Substitutions in a nanobody directed at a Bacteroidota short-chain dehydrogenase

The site on this short-chain dehydrogenase from Bacteroidota posed a mixed chemical problem. Its helices, strands and loops carried phenylalanines and leucines among lysines, arginines and other polar residues, so a binder had to cover nonpolar surface without leaving buried charges or hydrogen-bonding groups unpaired.

Target sequence, possibly one domain of the protein: MDAASIEKFLATNTKKAGTINIHFKDRATVTGIFINTRDYDELKAKNFWRVVHTKNLERWKQTKDINLSRLFSGSGFTRLSAAAQ

Starting nanobody (VHH, 124 residues): EVQLLESGGGLVQPGGSLRLSCAASGFTFSLYAMSWVRQAPGKGPEWVSGIWWNSGHSFYARSVEGRFTISRDNSKNTLYLQMNSLRAEDTAVYYCAKERSRFELDTDGQFDHRGQGTLVTVSS

Co-folded model of the target and the binder:
């Protein structure tokens, strides 16, 4: 997916609390949240995104440790969907 | 079998420079993002830097940004870390790590495949 499509999905889903499913062609779906860090606009311009996987979500909420996130290239995403609540 | 062999560590004074190398084998190196991870004595692993499969973009932990440069040579199956302006807090064992795909960099320091490490000591 390109950055504009990803940003449009995120903007549309901002008012609905919850995690997002990230779908890929050649690996398992990742479920997590896209986080807004100091480098967000720089990364977005290059179609890069920081995502906190659900397994790390509680630790991230308590610490805001950016190392609990993973970097993705949006070019590897085939689709985004809202996770069931 | 994935094999990663780090080299180039040693003793250096503060403000000095070192260049680390990682020889990779047992997988198609050019299909994967790669990272450097370090572990200081008595500390957990810390992600340092990562690079996409094609050298298109490089990423750095805030603590090393502007001082360290990651690079790779896919024709030689080799990953590099140029470390400049070294500080005492950079003292650690440095590990080369294979990422899970070309589309992601895992920054939590938990890697399925990393080498034996090379020791960097920064001391006056």
């Amino acid at each position: 997916m390109d950055a504009a499509s990803i940003e449009k999905f995120l903007a549309t889903n901002t008012k609905k609390a919850g995690t997002i499913n990230i779908h890929f062609k050649d690996r398992a779906t990742v479920t997590g949240i896209f986080i807004n860090t100091r480098d967000y606009d720089e990364l977005k311009a290059k179609n890069f995104w920081r995502v906190v996987h659900t397994k790390n979500l509680e630790r991230w909420k308590q610490t805001k440790d950016i190392n609990l996130s993973r970097l993705f290239s949006g070019s590897g995403f085939t689709r985004l969907s809202a996770a069931a609540q | 079998e994935v094999q990663l062999l780090e080299s180039g560590g040693g003793l250096v004074q503060p403000g000095g420079s070192l260049r680390l190398s990682c020889a990779a084998s047992g997988f198609t190196f050019s299909l994967y993002a790669m990272s450097w991870v370090r572990q200081a004595p008595g500390k957990g692993p810390e992600w340092v830097s990562g690079i996409w499969w094609n050298s298109g973009h490089s990423f750095y932990a805030r603590s090393v940004e502007g001082r360290f440069t990651i690079s790779r040579d896919n024709s030689k199956n080799t990953l590099y870390l140029q470390m400049n302006s070294l500080r005492a807090e950079d003292t650690a064992v440095y590990y080369c790590a294979k990422e899970r795909s070309r589309f992601e960099l895992d920054t939590d320091g938990q890697f399925d495949h990393r080498g034996q490490g090379t020791l960097v000591t920064v001391s006056s």

All structures and outcomes were computational predictions, and none was tested by experiment. Residues were numbered sequentially along each chain, not by an antibody scheme. Each design was made from, and compared with, the best design so far, called the parent. Substitutions lay in the binder's complementarity-determining regions (CDRs). The starting nanobody could not be placed reliably on the target, so its contacts were unknown.

Design 1. F59N/L105Y replaced the binder's Phe59 in CDR2 and Leu105 in CDR3. The pair was predicted to reduce affinity for the target and was not kept. No reliable pose emerged, and the loss of one aromatic ring could not be separated from the addition of another.

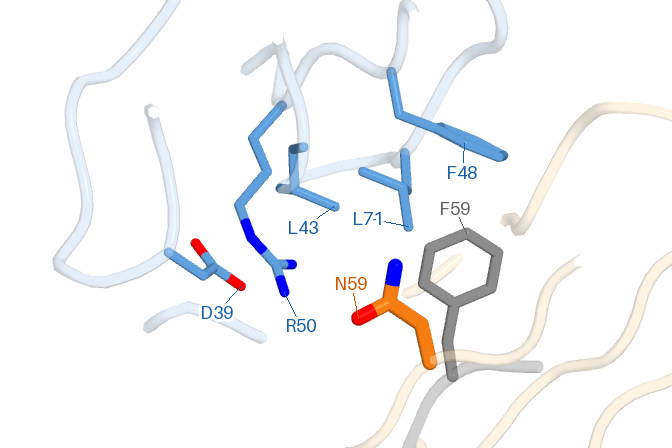
F59N with target Leu43, Phe48 and Leu71, showing the old side chain in gray, the new one in orange and target residues in blue. Throughout, dashed lines are the polar contacts of just the one model drawn; the text counts only contacts that most of the models share.

Design 2. H57L exchanged a polar CDR2 imidazole for an aliphatic side chain. Against the parent, it was predicted to give a poorer binder and was dropped. The binding mode stayed uncertain, so no contact explained the loss.

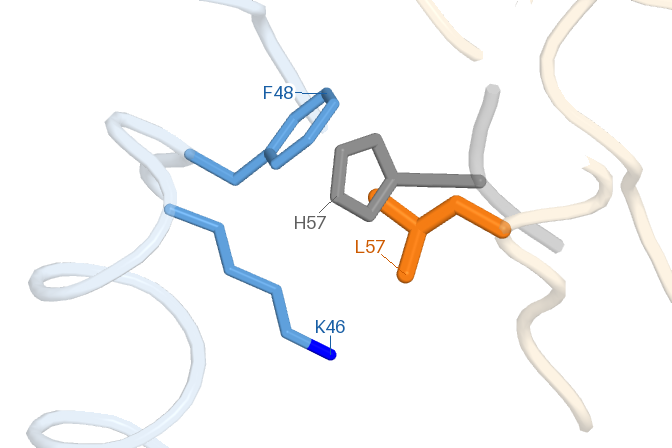
H57L with target Lys46 and Phe48.

Design 3. E104D shortened an acidic CDR3 side chain by one methylene. It was computed to disfavor binding and was not retained. No pose was established, but the unchanged charge suggested that side-chain geometry or backbone preference mattered here.

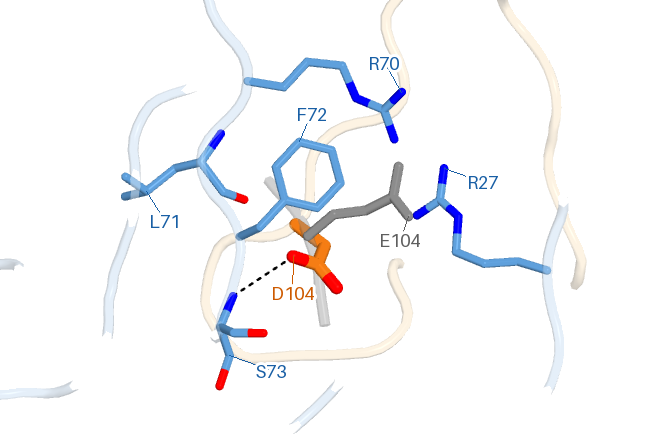
E104D with target Arg27, Arg70 and Phe72.

Design 4. W52P replaced Trp52 of CDR2 with proline. The substitution lowered predicted affinity and was discarded. Contacts remained undefined; losing the aromatic ring or constraining the backbone could each have contributed.

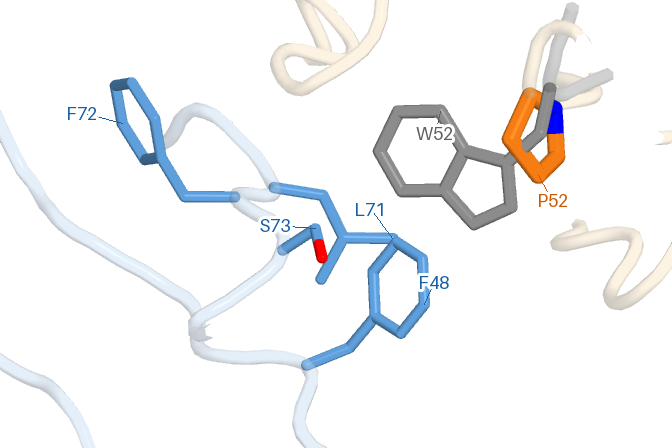
W52P with target Phe48, Leu71 and Ser73.

Design 5. F59I replaced Phe59 of CDR2 with a branched aliphatic residue. It was expected to bind less well than the parent, which stayed in place. Although the pose was unresolved, the result suggested that hydrophobicity alone did not replace the phenyl ring.

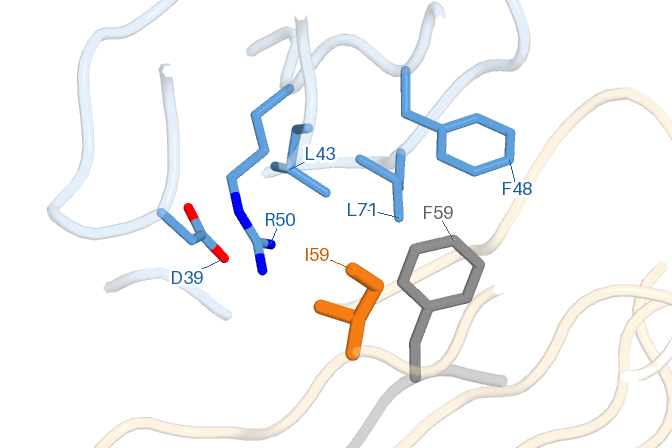
F59I with target Leu43, Phe48 and Leu71.

Design 6. D108Y exchanged a CDR3 carboxylate for a phenol. Its modelled influence on binding was about neutral, and it was not carried forward. This design did yield a pose, in which Tyr108 lay against target Asn67 and Leu68 and shared a main-chain hydrogen bond with Asn67. Such a bond did not require a tyrosine side chain, and the contacts brought no evident advantage.

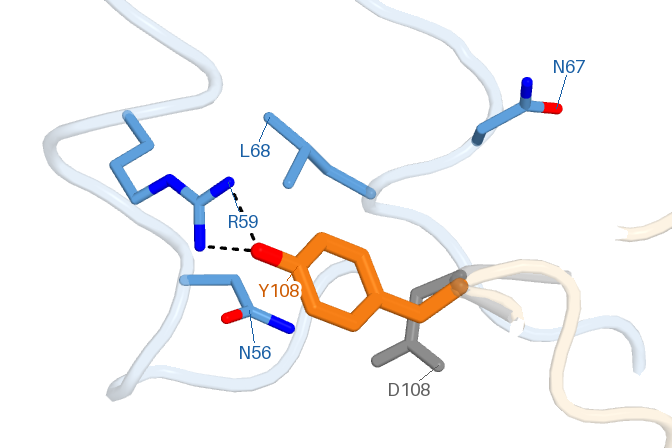
D108Y with target Asn56, Asn67 and Leu68.

Design 7. L105W/D108L enlarged one CDR3 side chain and removed the charge of another. Together they reduced computed affinity and were set aside. Without a dependable pose, the loss could not be assigned to either.

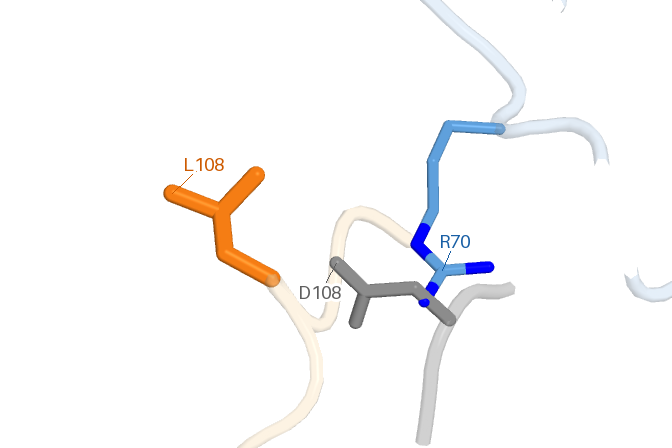
D108L with target Arg70, the parent overlaid on the new pose.

Design 8. W52Y replaced the indole of Trp52 in CDR2 with a phenol. It was predicted to leave a poorer binder than the parent and was dropped. Contacts were again uncertain, but an aromatic ring was evidently not sufficient at this position.

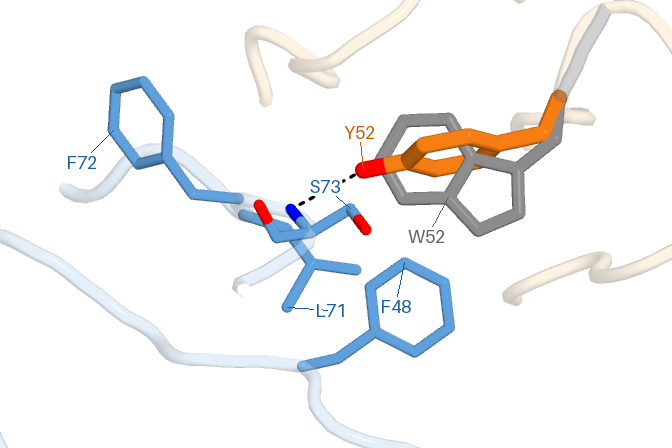
W52Y with target Phe48, Leu71 and Ser73.

Design 9. R100T/L105S put small hydroxyl-bearing residues in place of Arg100 and Leu105 of CDR3. The combination disfavored binding in the prediction and was not kept. Loss of nonpolar surface at position 105 was one possible cause, but the changes were not separated and the pose was unclear.

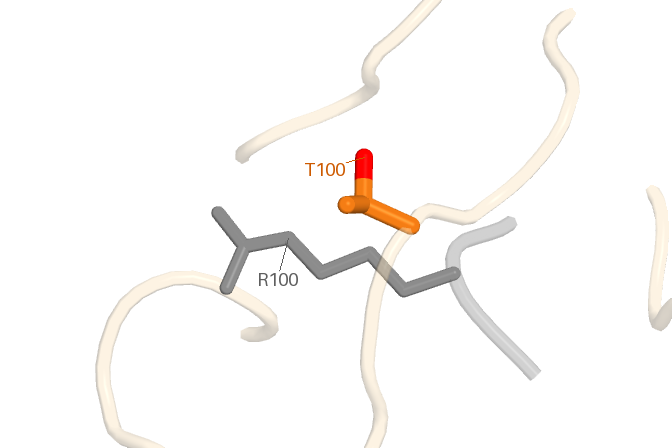
R100T with the parent overlaid on the new pose and no target residue near enough to be drawn.

Design 10. F59M/E104Y introduced a flexible thioether in CDR2 and an aromatic ring in CDR3. The pair reduced predicted affinity and was discarded. The complex was too uncertain to show which change was responsible.

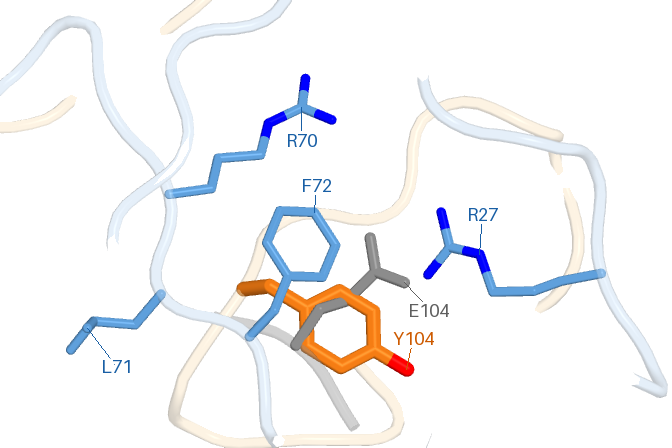
E104Y with target Arg27, Arg70 and Phe72.

Design 11. R100E reversed the charge of Arg100 in CDR3. Predicted binding was essentially unchanged, and the parent was retained. No reliable pose appeared, so an added acid was apparently not enough to settle the binder on this largely basic site.

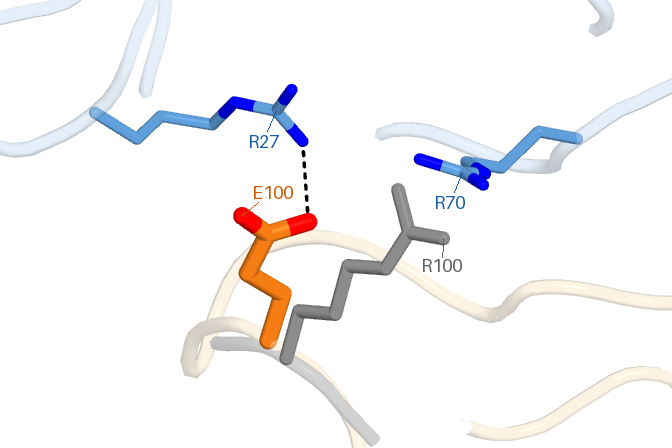
R100E with target Arg27 and Arg70.

Design 12. W52F/F103Y made a CDR2 aromatic residue smaller and added a hydroxyl to one in CDR3. The pair was predicted to favor binding strongly, and this design became the parent. In a now well-defined pose, binder Phe52 rested against target Phe48, Leu71 and Ser73. Binder Tyr103 contacted target Phe24 and Gly76 and formed a main-chain hydrogen bond with Ser73. A compact, nonpolar ring at position 52 plausibly suited the hydrophobic patch better than indole, phenol or proline, but neither substitution was made alone, so the gain belonged to the pair.

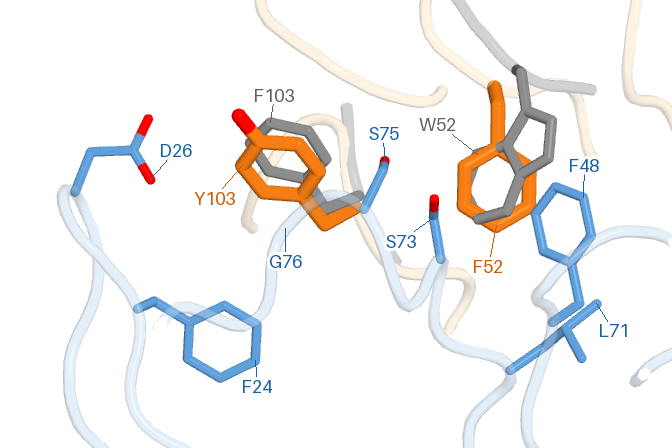
W52F/F103Y with target Phe24, Phe48, Leu71, Ser73 and Gly76.

Design 13. E104S replaced Glu104 of CDR3, which formed salt bridges with target Arg27 and Arg70 and lay against Phe72. The substitution enhanced predicted affinity and was carried forward. Ser104 kept the Phe72 contact and hydrogen-bonded to Arg27. Nearby, binder Ser101 and the backbone of Arg102 gained hydrogen bonds to target Asp26, and binder Tyr103 traded contact with target Phe24 for Lys25. Binder Phe52 lost contact with target Ser73, while binder Arg100 was no longer near the like charge of target Lys55. Because aspartate had fared worse, albeit in an earlier parent, shortening alone seemed an unlikely explanation. A small, neutral hydrogen-bonding residue may have let the loop settle in a way that outweighed the lost salt bridges.

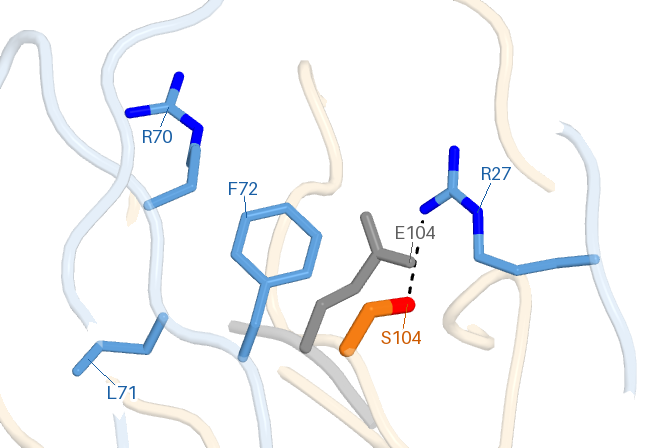
E104S with target Arg27, Arg70 and Phe72.

Design 14. R100P replaced Arg100 of CDR3, which lay against target Arg27 despite their shared positive charge. The design was predicted to bind about as well as the parent and was not adopted. Pro100 only grazed target Asp26 and Arg27, so relief of repulsion may have offset lost packing. Together with R100E, this suggested that charge at this position mattered little.

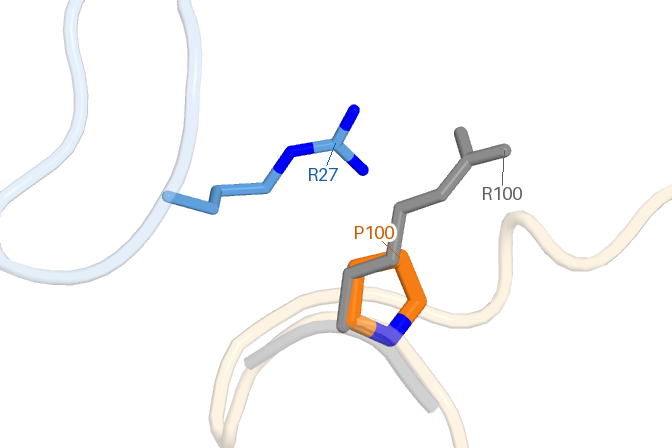
R100P with target Arg27.

Design 15. H57I replaced His57 of CDR2, which contacted target Phe48. It had a roughly neutral influence on computed binding, and histidine was retained. Ile57 also contacted Phe48, which probably accounted for the tolerance. The contacts did not explain why leucine had fared worse in the starting nanobody.

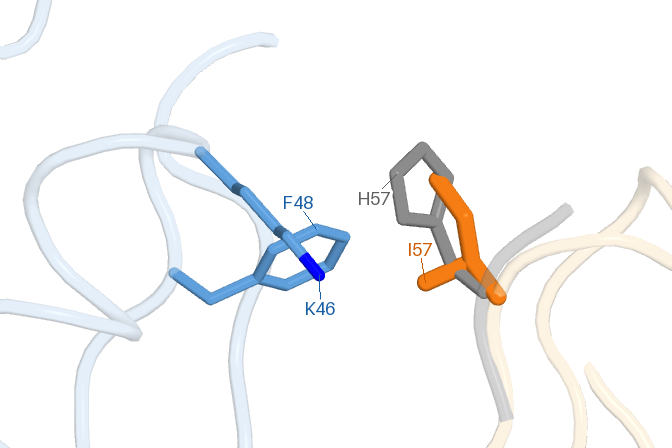
H57I with target Lys46 and Phe48.

Design 16. Y103K replaced Tyr103 of CDR3, which touched target Lys25, Asp26, Ser73, Ser75 and Gly76 and shared a main-chain hydrogen bond with Ser73. The substitution sharply reduced predicted affinity and was dropped. The binder could no longer be placed reliably. A flexible cation probably could not reproduce the ring's broad packing and may have been repelled by target Lys25.

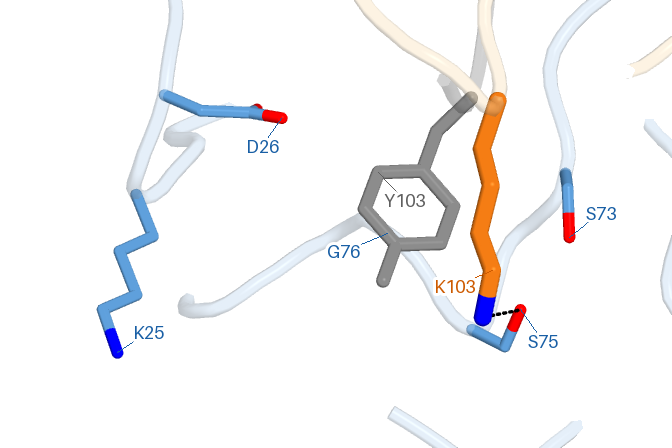
Y103K with target Lys25, Asp26, Ser73, Ser75 and Gly76.

Design 17. Q110G removed the side chain of Gln110 in CDR3, which had no persistent target contact. Against the parent, it was predicted to give a better binder, and it was carried forward. Gly110 made only marginal contact with target Arg70, so direct interactions did not explain the gain. Glycine may instead have eased the loop into its bound conformation.

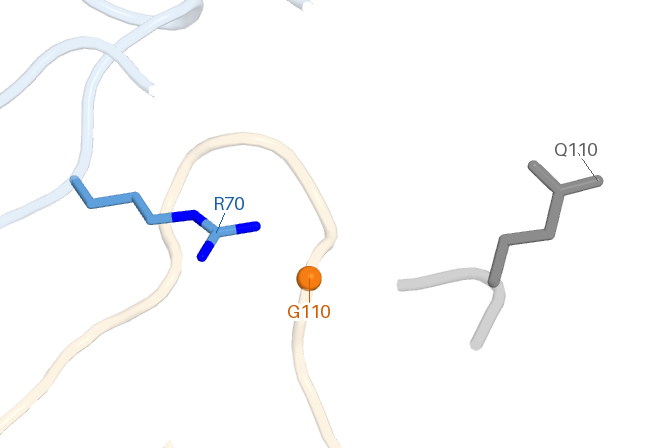
Q110G with target Arg70, the parent overlaid on the new pose.

Design 18. L105Y replaced Leu105 of CDR3, which both packed against target Leu71 and shared a main-chain hydrogen bond with it. The change was predicted to disfavor binding strongly and was not kept. No dependable pose remained. The larger, more polar ring may have disrupted the backbone pairing, a reading consistent with the losses in all the double substitutions that removed Leu105.

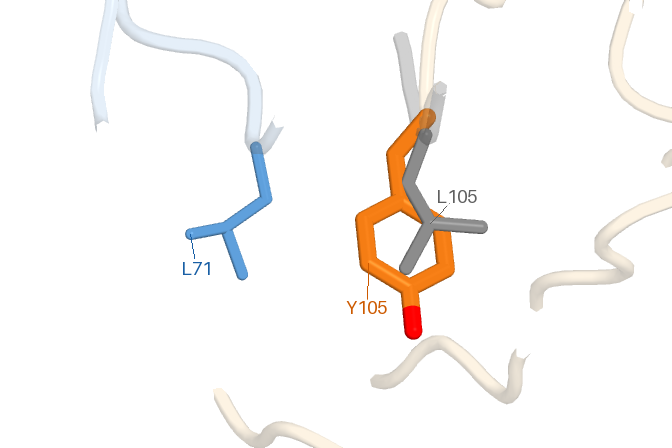
L105Y with target Leu71.

The best overall was design 17, carrying W52F/F103Y/E104S/Q110G. It was predicted to bind far better than the starting nanobody, through a confidently modelled interface.

Final sequence: EVQLLESGGGLVQPGGSLRLSCAASGFTFSLYAMSWVRQAPGKGPEWVSGIFWNSGHSFYARSVEGRFTISRDNSKNTLYLQMNSLRAEDTAVYYCAKERSRYSLDTDGGFDHRGQGTLVTVSS

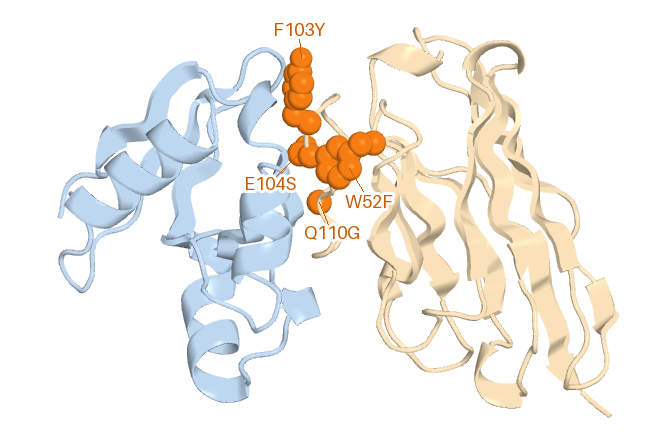
The final complex, with the target in pale blue, the binder in pale orange and side chains that differ from the start as orange spheres.

The predictions favored a CDR3 that ran alongside the target backbone, with binder Tyr103, Leu105 and Asp108 making main-chain hydrogen bonds to target Ser73, Leu71 and Ser69, respectively. Polar side chains met the surrounding charges: binder Ser101 and Ser104 hydrogen-bonded to target Asp26 and Arg27, respectively, binder Asp106 formed salt bridges with target Arg27 and Arg70, and binder Asp108 also paired with Arg70. In CDR2, Phe52, His57 and Phe59 gathered around target Phe48, with Phe59 also covering target Leu43 and Leu71.

The favored binder thus had phenyl rings at positions 52 and 59, tyrosine at 103, a small neutral hydroxyl residue at 104, leucine at 105 and glycine at 110. Positions 57, 100 and 108 tolerated some replacements without benefit. The predictions argued most strongly against lysine at 103 and tyrosine at 105 and, in the starting background, also against proline or tyrosine at 52, leucine at 57, isoleucine at 59 and aspartate at 104.